# Exploring antibody substitutions against a PTS EIIB domain

The target is the PTS EIIB type-3 domain-containing protein from *Melissococcus plutonius*.

Target sequence: MTTIYIYPKANVGLRGVAIGLDHKGLSLQKFSTTLKNKLENYIHSSCRKDIYVDVCDGSQSPEELLEKEEALVLISPYLKKEVKEKLPQIVLLTEDEFFSVSLDRIYRLIDNL

Starting Fv, numbered sequentially along each chain: VH: QVQLVQSGAEVKKPGASVKVSCKASGYTFTSYYLNWVRQAPGQGLEWMGNINPNTGSTNYNEKFKNRVTMTRDTSTSTVYMELSSLRSEDTAVYYCARFNLMPSNYWGQGTLVTVSS VL: DIVMTQSPDSLAVSLGERATINCKSSQSLDPLFSAGNALTWYQQKPGQPPKLLIYWASQRASGVPDRFSGSGSGTDFTLTISSLQAEDVAVYYCQNVDVSLVTFGGGTKVEIK

Predicted complex (target, then binder):
């Protein structure tokens, strides 16, 4: 069983980070949900099982998630400074990937799980 | 506990075919590709191909594409590799293996196939 | 198509000394092209199937002693045994993991000098 975590923002308590609000008012939640749905559809259409997708709220660091289970962490391109360790299971998304414009690289990762 | 248990050793004549089985247990059989890798005596590891046990879809190494067929039986959780038009150079240990990008990595015990006249 | 080239073919090292094994891929294994594909190292002893040693180029598998380390990126990868032990006499293989085409290096036999 492998979990793919979408990591769209860091949880900074009451101040919250408004990363991913675009110039047209779209929220981080909307883009994260869109990406999750596309990955789930790909997994399903590829007849793959025991691969799950979850959107993180930022309460745990990417490193903490990887200590607890077999996982990949797909990190928002706007959060690269929040990555403290260079682990291969921590995948920095491009902007096109985060906004679900082009997912070929991510689909190839899924194929190799 | 994951196990891959292969069929026993075989002796074949040149020109014959061999079909090796690999029975999987301890996990959801249809969730993971199964690979076939062979090793001739004193030689390195050589990937032959794999199969998606859920769909039956295969990827073959071009070297073997015209002589290898991989199939599965989901009711018995078993994968088969058949190699036709055998030559003496096909004498090898044949492994089934479950590997991917994750640290979960499992190998069958190997099946010796001897091709001799 | 990716070709994996190992060097040397064989290596004799005194007990307690460092052993260094190189693996070179014909194409970059970086995340963009290989979709995060990692280089895998195996140890194989006579009469046994290969045993996973290193995954994702640098991550030790469970139960692997810390004298084993993997490094490298792009096309050049290295397996290092920092202090060779008698039980480390084996053949070592690198592997590119791609669901459509798996490629092994030619192997490196490590012996005690």
């Amino acid at each position: 069983m492998t979990t793919i975590y979408i990591y769209p923002k860091a949880n900074v308590g009451l101040r919250g980070v408004a990363i991913g609000l675009d110039h047209k008012g779209l929220s981080l939640q909307k883009f994260s949900t869109t990406l999750k749905n596309k990955l789930e559809n790909y997994i399903h259409s590829s007849c793959r099982k025991d691969i799950y997708v979850d959107v993180c709220d930022g309460s745990q660091s990417p490193e903490e998630l990887l200590e607890k289970e077999e996982a990949l962490v797909l990190i928002s391109p706007y959060l690269k400074k929040e990555v403290k360790e260079k682990l291969p299971q921590i995948v920095l998304l491009t902007e096109d990937e985060f906004f679900s414009v082009s997912l070929d690289r991510i689909y190839r990762l899924i194929d190799n799980l | 506990q994951v196990q891959l248990v292969q069929s026993g050793a075989e002796v074949k004549k040149p020109g014959a075919s061999v079909k090796v089985s690999c029975k999987a247990s301890g996990y959801t059989f249809t969730s993971y590709y199964l690979n076939w890798v062979r090793q001739a005596p004193g030689q390195g590891l050589e990937w032959m191909g794999n199969i998606n046990p859920n769909t039956g879809s295969t990827n073959y190494n071009e070297k073997f594409k015209n002589r290898v067929t991989m199939t599965r039986d989901t009711s018995t959780s078993t994968v088969y590799m058949e190699l036709s038009s055998l030559r003496s150079e096909d004498t090898a240990v044949y492994y089934c293996a479950r590997f991917n990008l994750m640290p979960s990595n499992y190998w069958g015990q190997g099946t010796l196939v001897t091709v001799s006249s | 198509d990716i070709v994996m080239t190992q060097s040397p073919d064989s290596l004799a090292v005194s007990l307690g000394e460092r052993a260094t094994i190189n693996c070179k891929s014909s194409q970059s294994l970086d995340p963009l092209f290989s979709a995060g594909n990692a280089l895998t190292w195996y140890q194989q002893k006579p009469g046994q199937p290969p045993k996973l040693l290193i995954y994702w180029a640098s991550q030790r598998a469970s139960g692997v002693p810390d004298r084993f380390s993997g490094s490298g990126s792009g096309t050049d990868f290295t397996l290092t045994i920092s202090s060779l032990q008698a039980e480390d006499v084996a053949v070592y293989y690198c592997q590119n993991v791609d669901v459509s085409l798996v490629t092994f290096g030619g192997g490196t036999k490590v012996e005690i000098k």

All structures and binding outcomes here are computed predictions, not measurements.

## Mutant 1

Would VH T28S, VH L101V and VL V99I leave binding unaffected?

Prediction: No, binding drops sharply, and the starting design remains the reference.

In the reference, VH L101 and VL V99 both pack against target N112 and hydrogen-bond to it through their backbones, while VH T28 grazes target D50. The mutant has no reliable pose. Its altered branching may fit poorly around N112, but no substitution can be singled out.

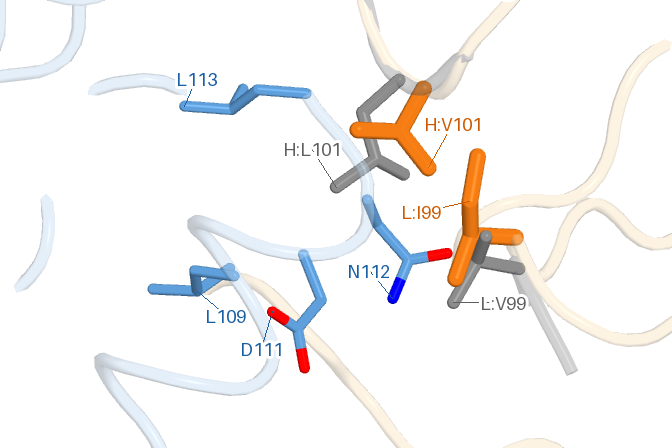
VL V99I and VH L101V near target D111 and N112, with old side chains gray, new ones orange and target residues blue. Dashes in these pictures mark polar contacts in a single prediction; the text goes by what most predictions agree on, which may be fewer bonds.

## Mutant 2

Does VL D98S compromise binding?

Prediction: Yes, severely, so the reference stands.

VL D98 in CDR-L3 forms a salt bridge with R108 on a target helix. With serine there, the antibody cannot be placed confidently, suggesting that the starting interface depends on this charge pair.

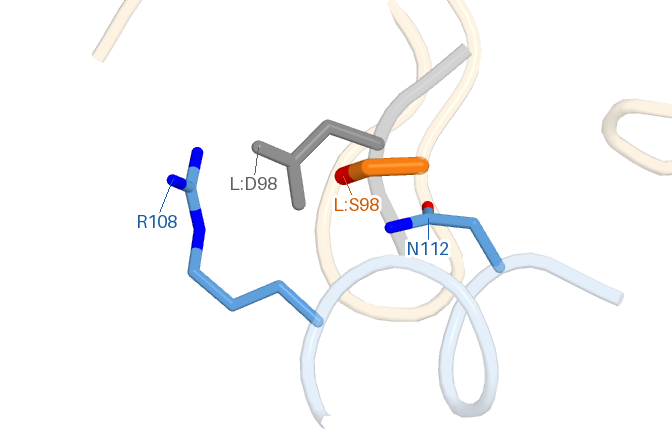
VL D98S beside target R108 and N112.

## Mutant 3

Do VH N54H, VH N100K and VL Q59M sacrifice binding strength?

Prediction: Yes, strength falls, and none is kept.

In the reference, VH N54 hydrogen-bonds to the backbone of target C47, VH N100 rests against target L113, and VL Q59 meets target P88. Larger replacements may not suit the asparagine sites, though the mutant's pose is too uncertain to tell.

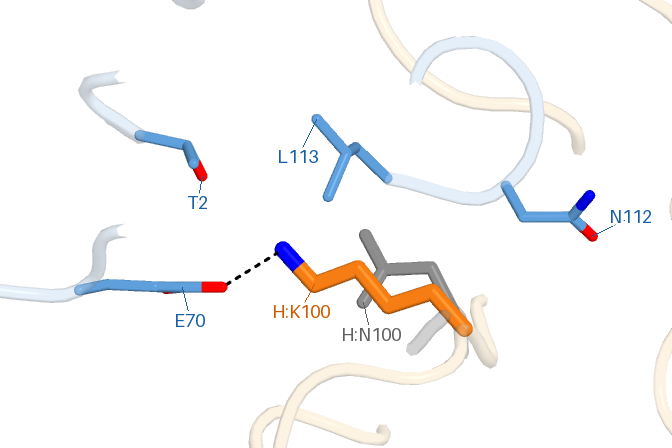
VH N100K with target T2, E70, N112 and L113.

## Mutant 4

Do VH N54W, VH P103Y and VL F33E strengthen or weaken binding?

Prediction: They weaken it, and the reference is unchanged.

Tryptophan replaces the small amide of VH N54, the hydrogen-bond partner of target C47. VH P103 has no stable contact to lose, and VL F33 only brushes target R108. No dependable pose emerges, so crowding by the new rings is only a possibility.

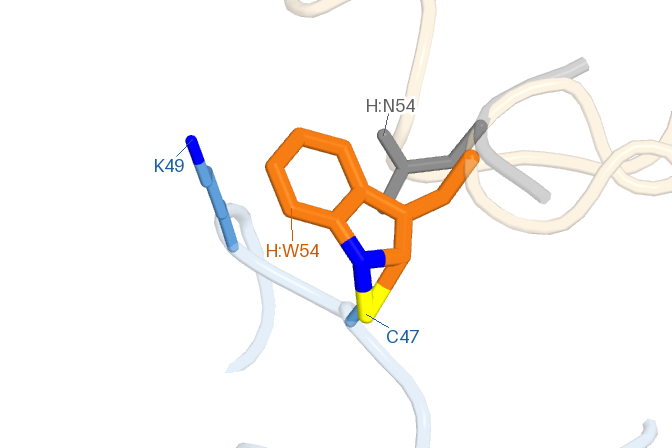
VH N54W near target C47 and K49.

## Mutant 5

Does VH P103I undermine what the reference does well?

Prediction: Yes, binding weakens, so proline stays.

This CDR-H3 proline makes no lasting target contact, yet the isoleucine mutant lacks a convincing pose. Contacts do not explain the loss; proline's rigid ring may help shape the loop.

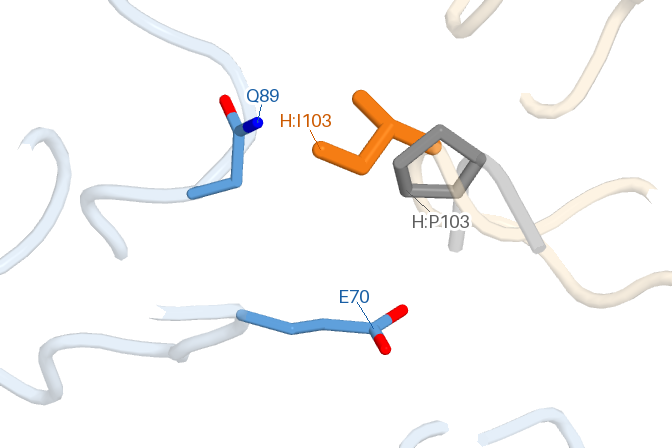
VH P103I with target E70 and Q89.

## Mutant 6

What is the expected outcome of VH Y33R, VH S104G and VL L101T?

Prediction: Probably much weaker binding, and all are discarded.

VH Y33 and VH S104 lightly touch target D111 and E70, respectively, while VL L101 has no steady partner. The mutant cannot be positioned reliably. Such faint contacts hardly explain the loss, so these residues may instead support the antibody's own loops.

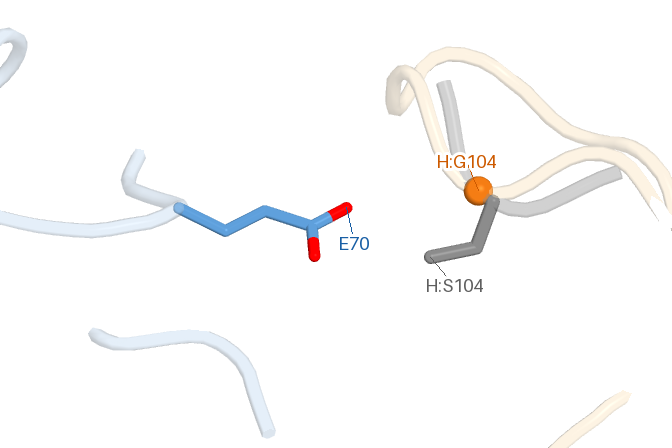
VH S104G beside target E70.

## Mutant 7

Is it true that VL A35W leaves binding unaffected?

Prediction: No, binding rises, and this mutant becomes the reference.

Alanine at this CDR-L1 position makes no steady contact, whereas tryptophan packs against target V83, K86 and I90. Its broad ring plausibly covers the two hydrophobic side chains and the lysine's hydrocarbon stem.

Elsewhere, VH L101 gains packing with target L109, VL D30 forms a salt bridge with target R108, and the VL L32 backbone hydrogen-bonds to target R105. VL W56 loses its contact with target L72.

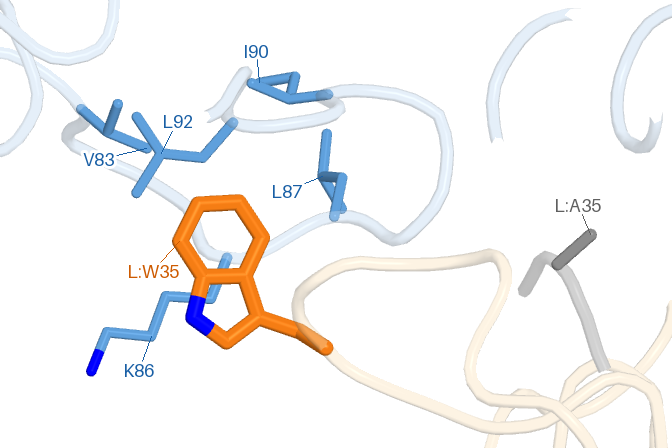
VL A35W near target V83, K86 and I90, with the old binder laid onto the new pose.

## Mutant 8

Do VH Y32Q, VH N54R and VL S34Q compromise binding?

Prediction: Yes, greatly, and the reference holds.

VH Y32 and VH N54 hydrogen-bond to the target backbone at M1 and C47, respectively. Both bonds disappear: VH Q32 merely skims target R48 and L113, and VH R54 only packs against C47. VL Q34 preserves serine's bond to the backbone of target L92. The lost bonds probably contribute, and added packing against target L87, V91 and L92 does not compensate.

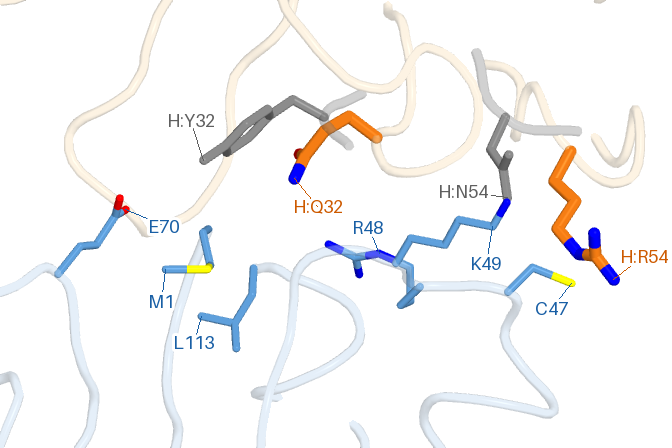
VH N54R and VH Y32Q with target M1, C47, R48 and L113.

## Mutant 9

Does VH N100R sacrifice binding strength?

Prediction: Yes, strength declines, so asparagine stays.

Arginine keeps the packing against target L113 and adds a hydrogen bond to target T2 and a salt bridge to target E70. However, other contacts rearrange: despite some gains, VH S31 and VH N54 lose their bonds to target D50 and C47, and VH Y33 leaves target R48. Accommodating the longer side chain may cost more than its new contacts return.

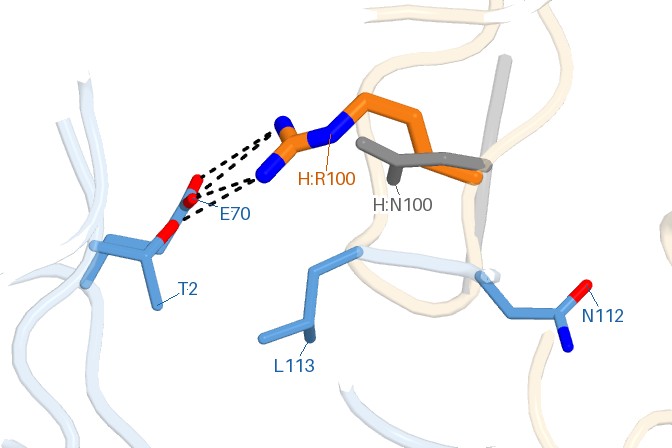
VH N100R among target T2, E70, N112 and L113.

## Mutant 10

Is VL S34G predicted to strengthen or weaken binding?

Prediction: It weakens binding and is not carried forward.

Serine hydrogen-bonds to the backbone of L92 in a target strand, while glycine only grazes that region. VH L101 also loses its packing against target L109, although other contacts form. The serine hydroxyl likely helps pin CDR-L1 to the strand.

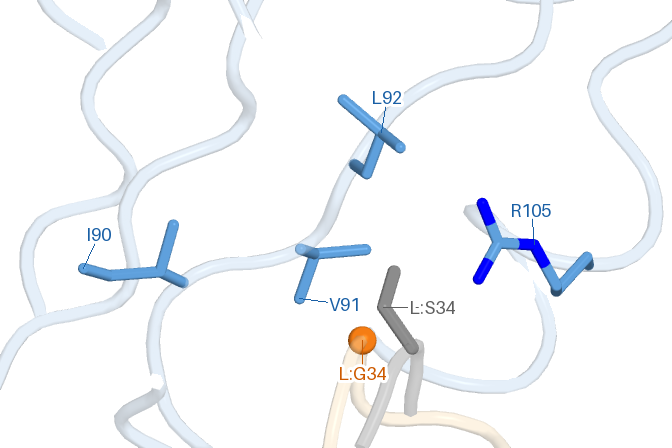
VL S34G beside target I90, V91 and L92.

## Mutant 11

Do VH L101I, VL L32E and VL W35V undermine the reference's binding?

Prediction: Yes, they weaken it, and none is retained.

VH I101 preserves leucine's contacts and adds target L113. VL E32 loses the backbone bond to target R105 and the packing against R108 and L109. VL V35 meets target R108 instead of V83, K86 and I90. Lost hydrophobic coverage in CDR-L1 seems the likeliest cause, though the substitutions are not tested separately.

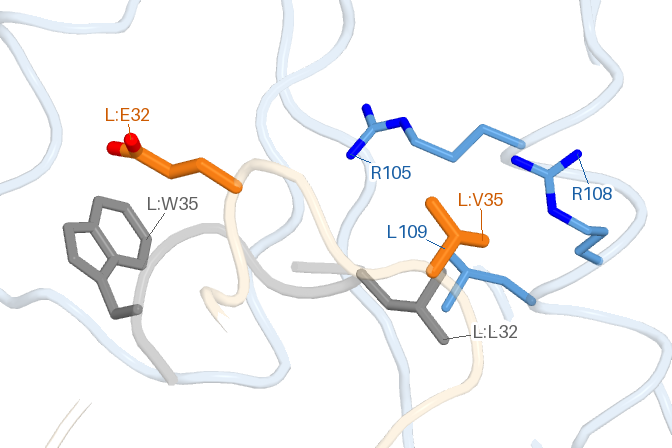
VL W35V and VL L32E near target R105, R108 and L109, with the old binder laid onto the new pose.

## Mutant 12

What binding outcome is expected from VL P31G?

Prediction: Probably improved binding, giving a new reference that also carries VL A35W.

Proline and glycine both just brush target R105, and the neighbouring VL D30 loses its salt bridge to target R108. The contacts do not account for the gain. Glycine's flexibility may let CDR-L1 settle with less strain.

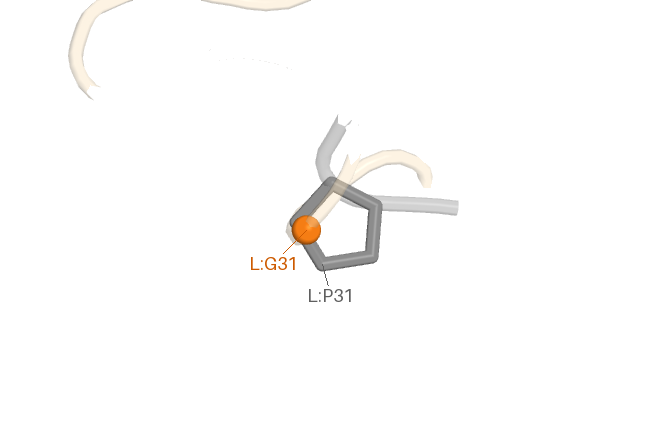
VL P31G, with no target residue close enough to be drawn.

## Mutant 13

Would VH N100W, VL W35Y and VL V99Y leave binding unaffected?

Prediction: No, binding falls steeply, and the reference stays.

In the reference, VH N100 meets target L113, VL W35 covers target V83, K86, I90 and L92, and VL V99 engages target D111 and N112. The mutant has no trustworthy pose. Large rings may crowd the two compact sites, while tyrosine may cover less surface than tryptophan.

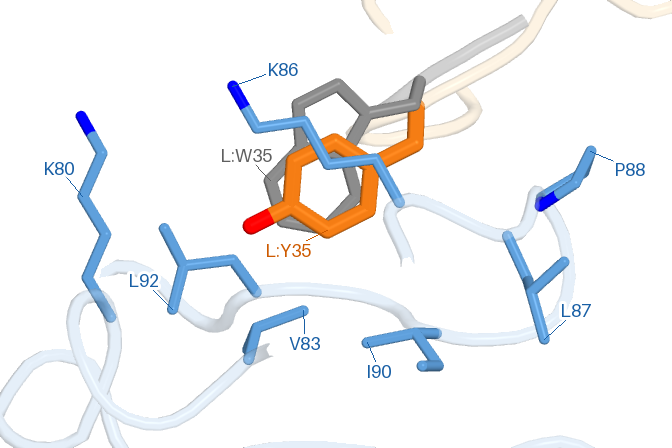
VL W35Y near target V83, K86, I90 and L92.

## Mutant 14

Is binding compromised by VH L101T, VH M102K and VL L32V?

Prediction: Yes, heavily, so all are dropped.

Both leucines pack against target L109, and VH M102 lies against target E70 and L113. Lysine might seem a natural partner for E70, but no credible pose results. Shortening these hydrophobic side chains or making them polar probably spoils their packing.

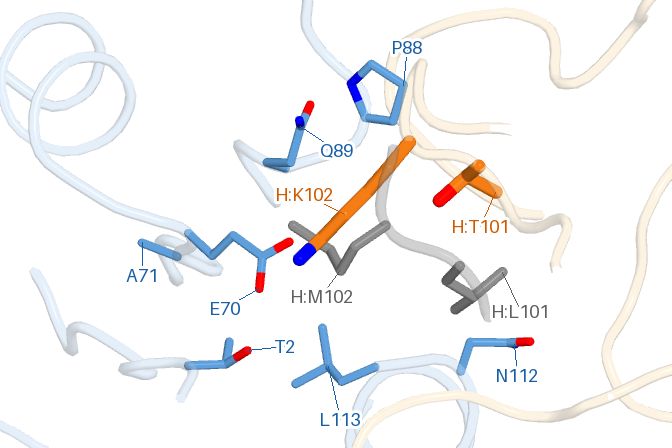
VH M102K and VH L101T near target E70, N112 and L113.

## Mutant 15

Do VH T30L, VH S31G and VL Q59M sacrifice binding strength?

Prediction: No, strength improves, and all three join the reference.

VH L30 packs against target K49, which threonine only grazes. VH G31 gives up serine's packing and its hydrogen bond to target D50, but VH Y32 now bonds to D50 and, with VH T28, packs against it. VL position 59 has no steady contact in either design. The gain plausibly comes from refitting CDR-H1, though no substitution is isolated.

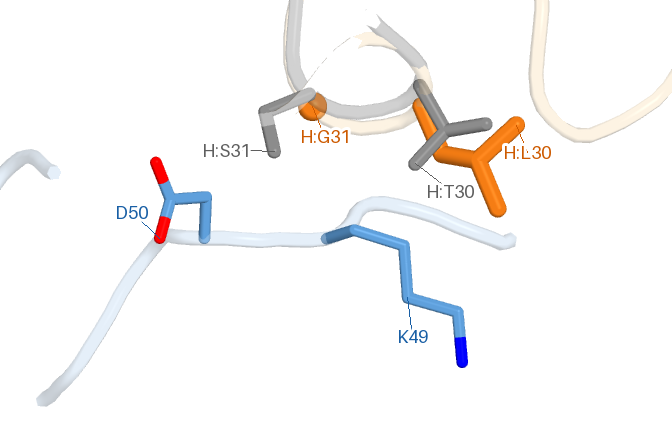
VH S31G and VH T30L beside target K49 and D50.

## The resulting design

Mutant 15 is the best overall, with predicted binding far better than at the start. It carries VH T30L and S31G, and VL P31G, A35W and Q59M.

Final sequence: VH: QVQLVQSGAEVKKPGASVKVSCKASGYTFLGYYLNWVRQAPGQGLEWMGNINPNTGSTNYNEKFKNRVTMTRDTSTSTVYMELSSLRSEDTAVYYCARFNLMPSNYWGQGTLVTVSS VL: DIVMTQSPDSLAVSLGERATINCKSSQSLDGLFSWGNALTWYQQKPGQPPKLLIYWASMRASGVPDRFSGSGSGTDFTLTISSLQAEDVAVYYCQNVDVSLVTFGGGTKVEIK

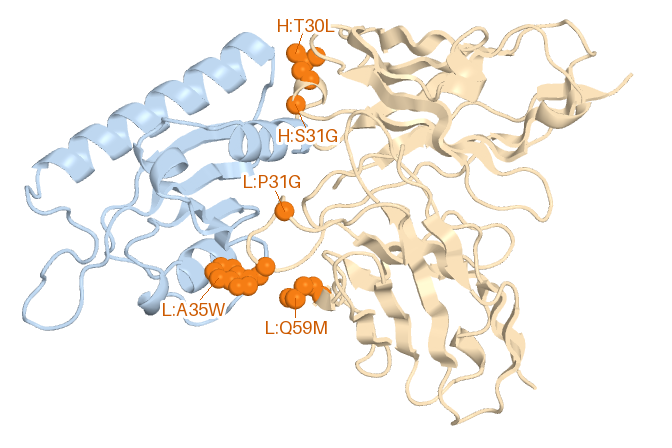
The whole final complex, with the target pale blue, the binder pale orange and side chains that differ from the start as orange spheres.

## What this target wants from a binder

The predictions favor broad hydrophobic coverage: tryptophan at VL 35 over target V83, K86 and I90, leucines at VL 32 and VH 101 against target L109, and methionine at VH 102 against target L72 and L113. Of these, only the tryptophan is tested alone. Compact VL V99 joins VH L101 in holding target N112.

They also favor side chains that hydrogen-bond to the target backbone: VL S34 to L92, VH Y32 to M1 and VH N54 to C47. Nearby, VH L30 with G31 appears to suit the target loop at K49 and D50. Loop preferences are local, with glycine favored at VL 31 but proline at VH 103.

The predictions argue against enlarging VH N100 or N54, removing the VL S34 hydroxyl, or putting charges in the hydrophobic positions. Salt bridges depend on context: VL D98 appears important at the start, although its bridge to target R108 is not among the final contacts, and a new bridge to target E70 accompanies weaker predicted binding.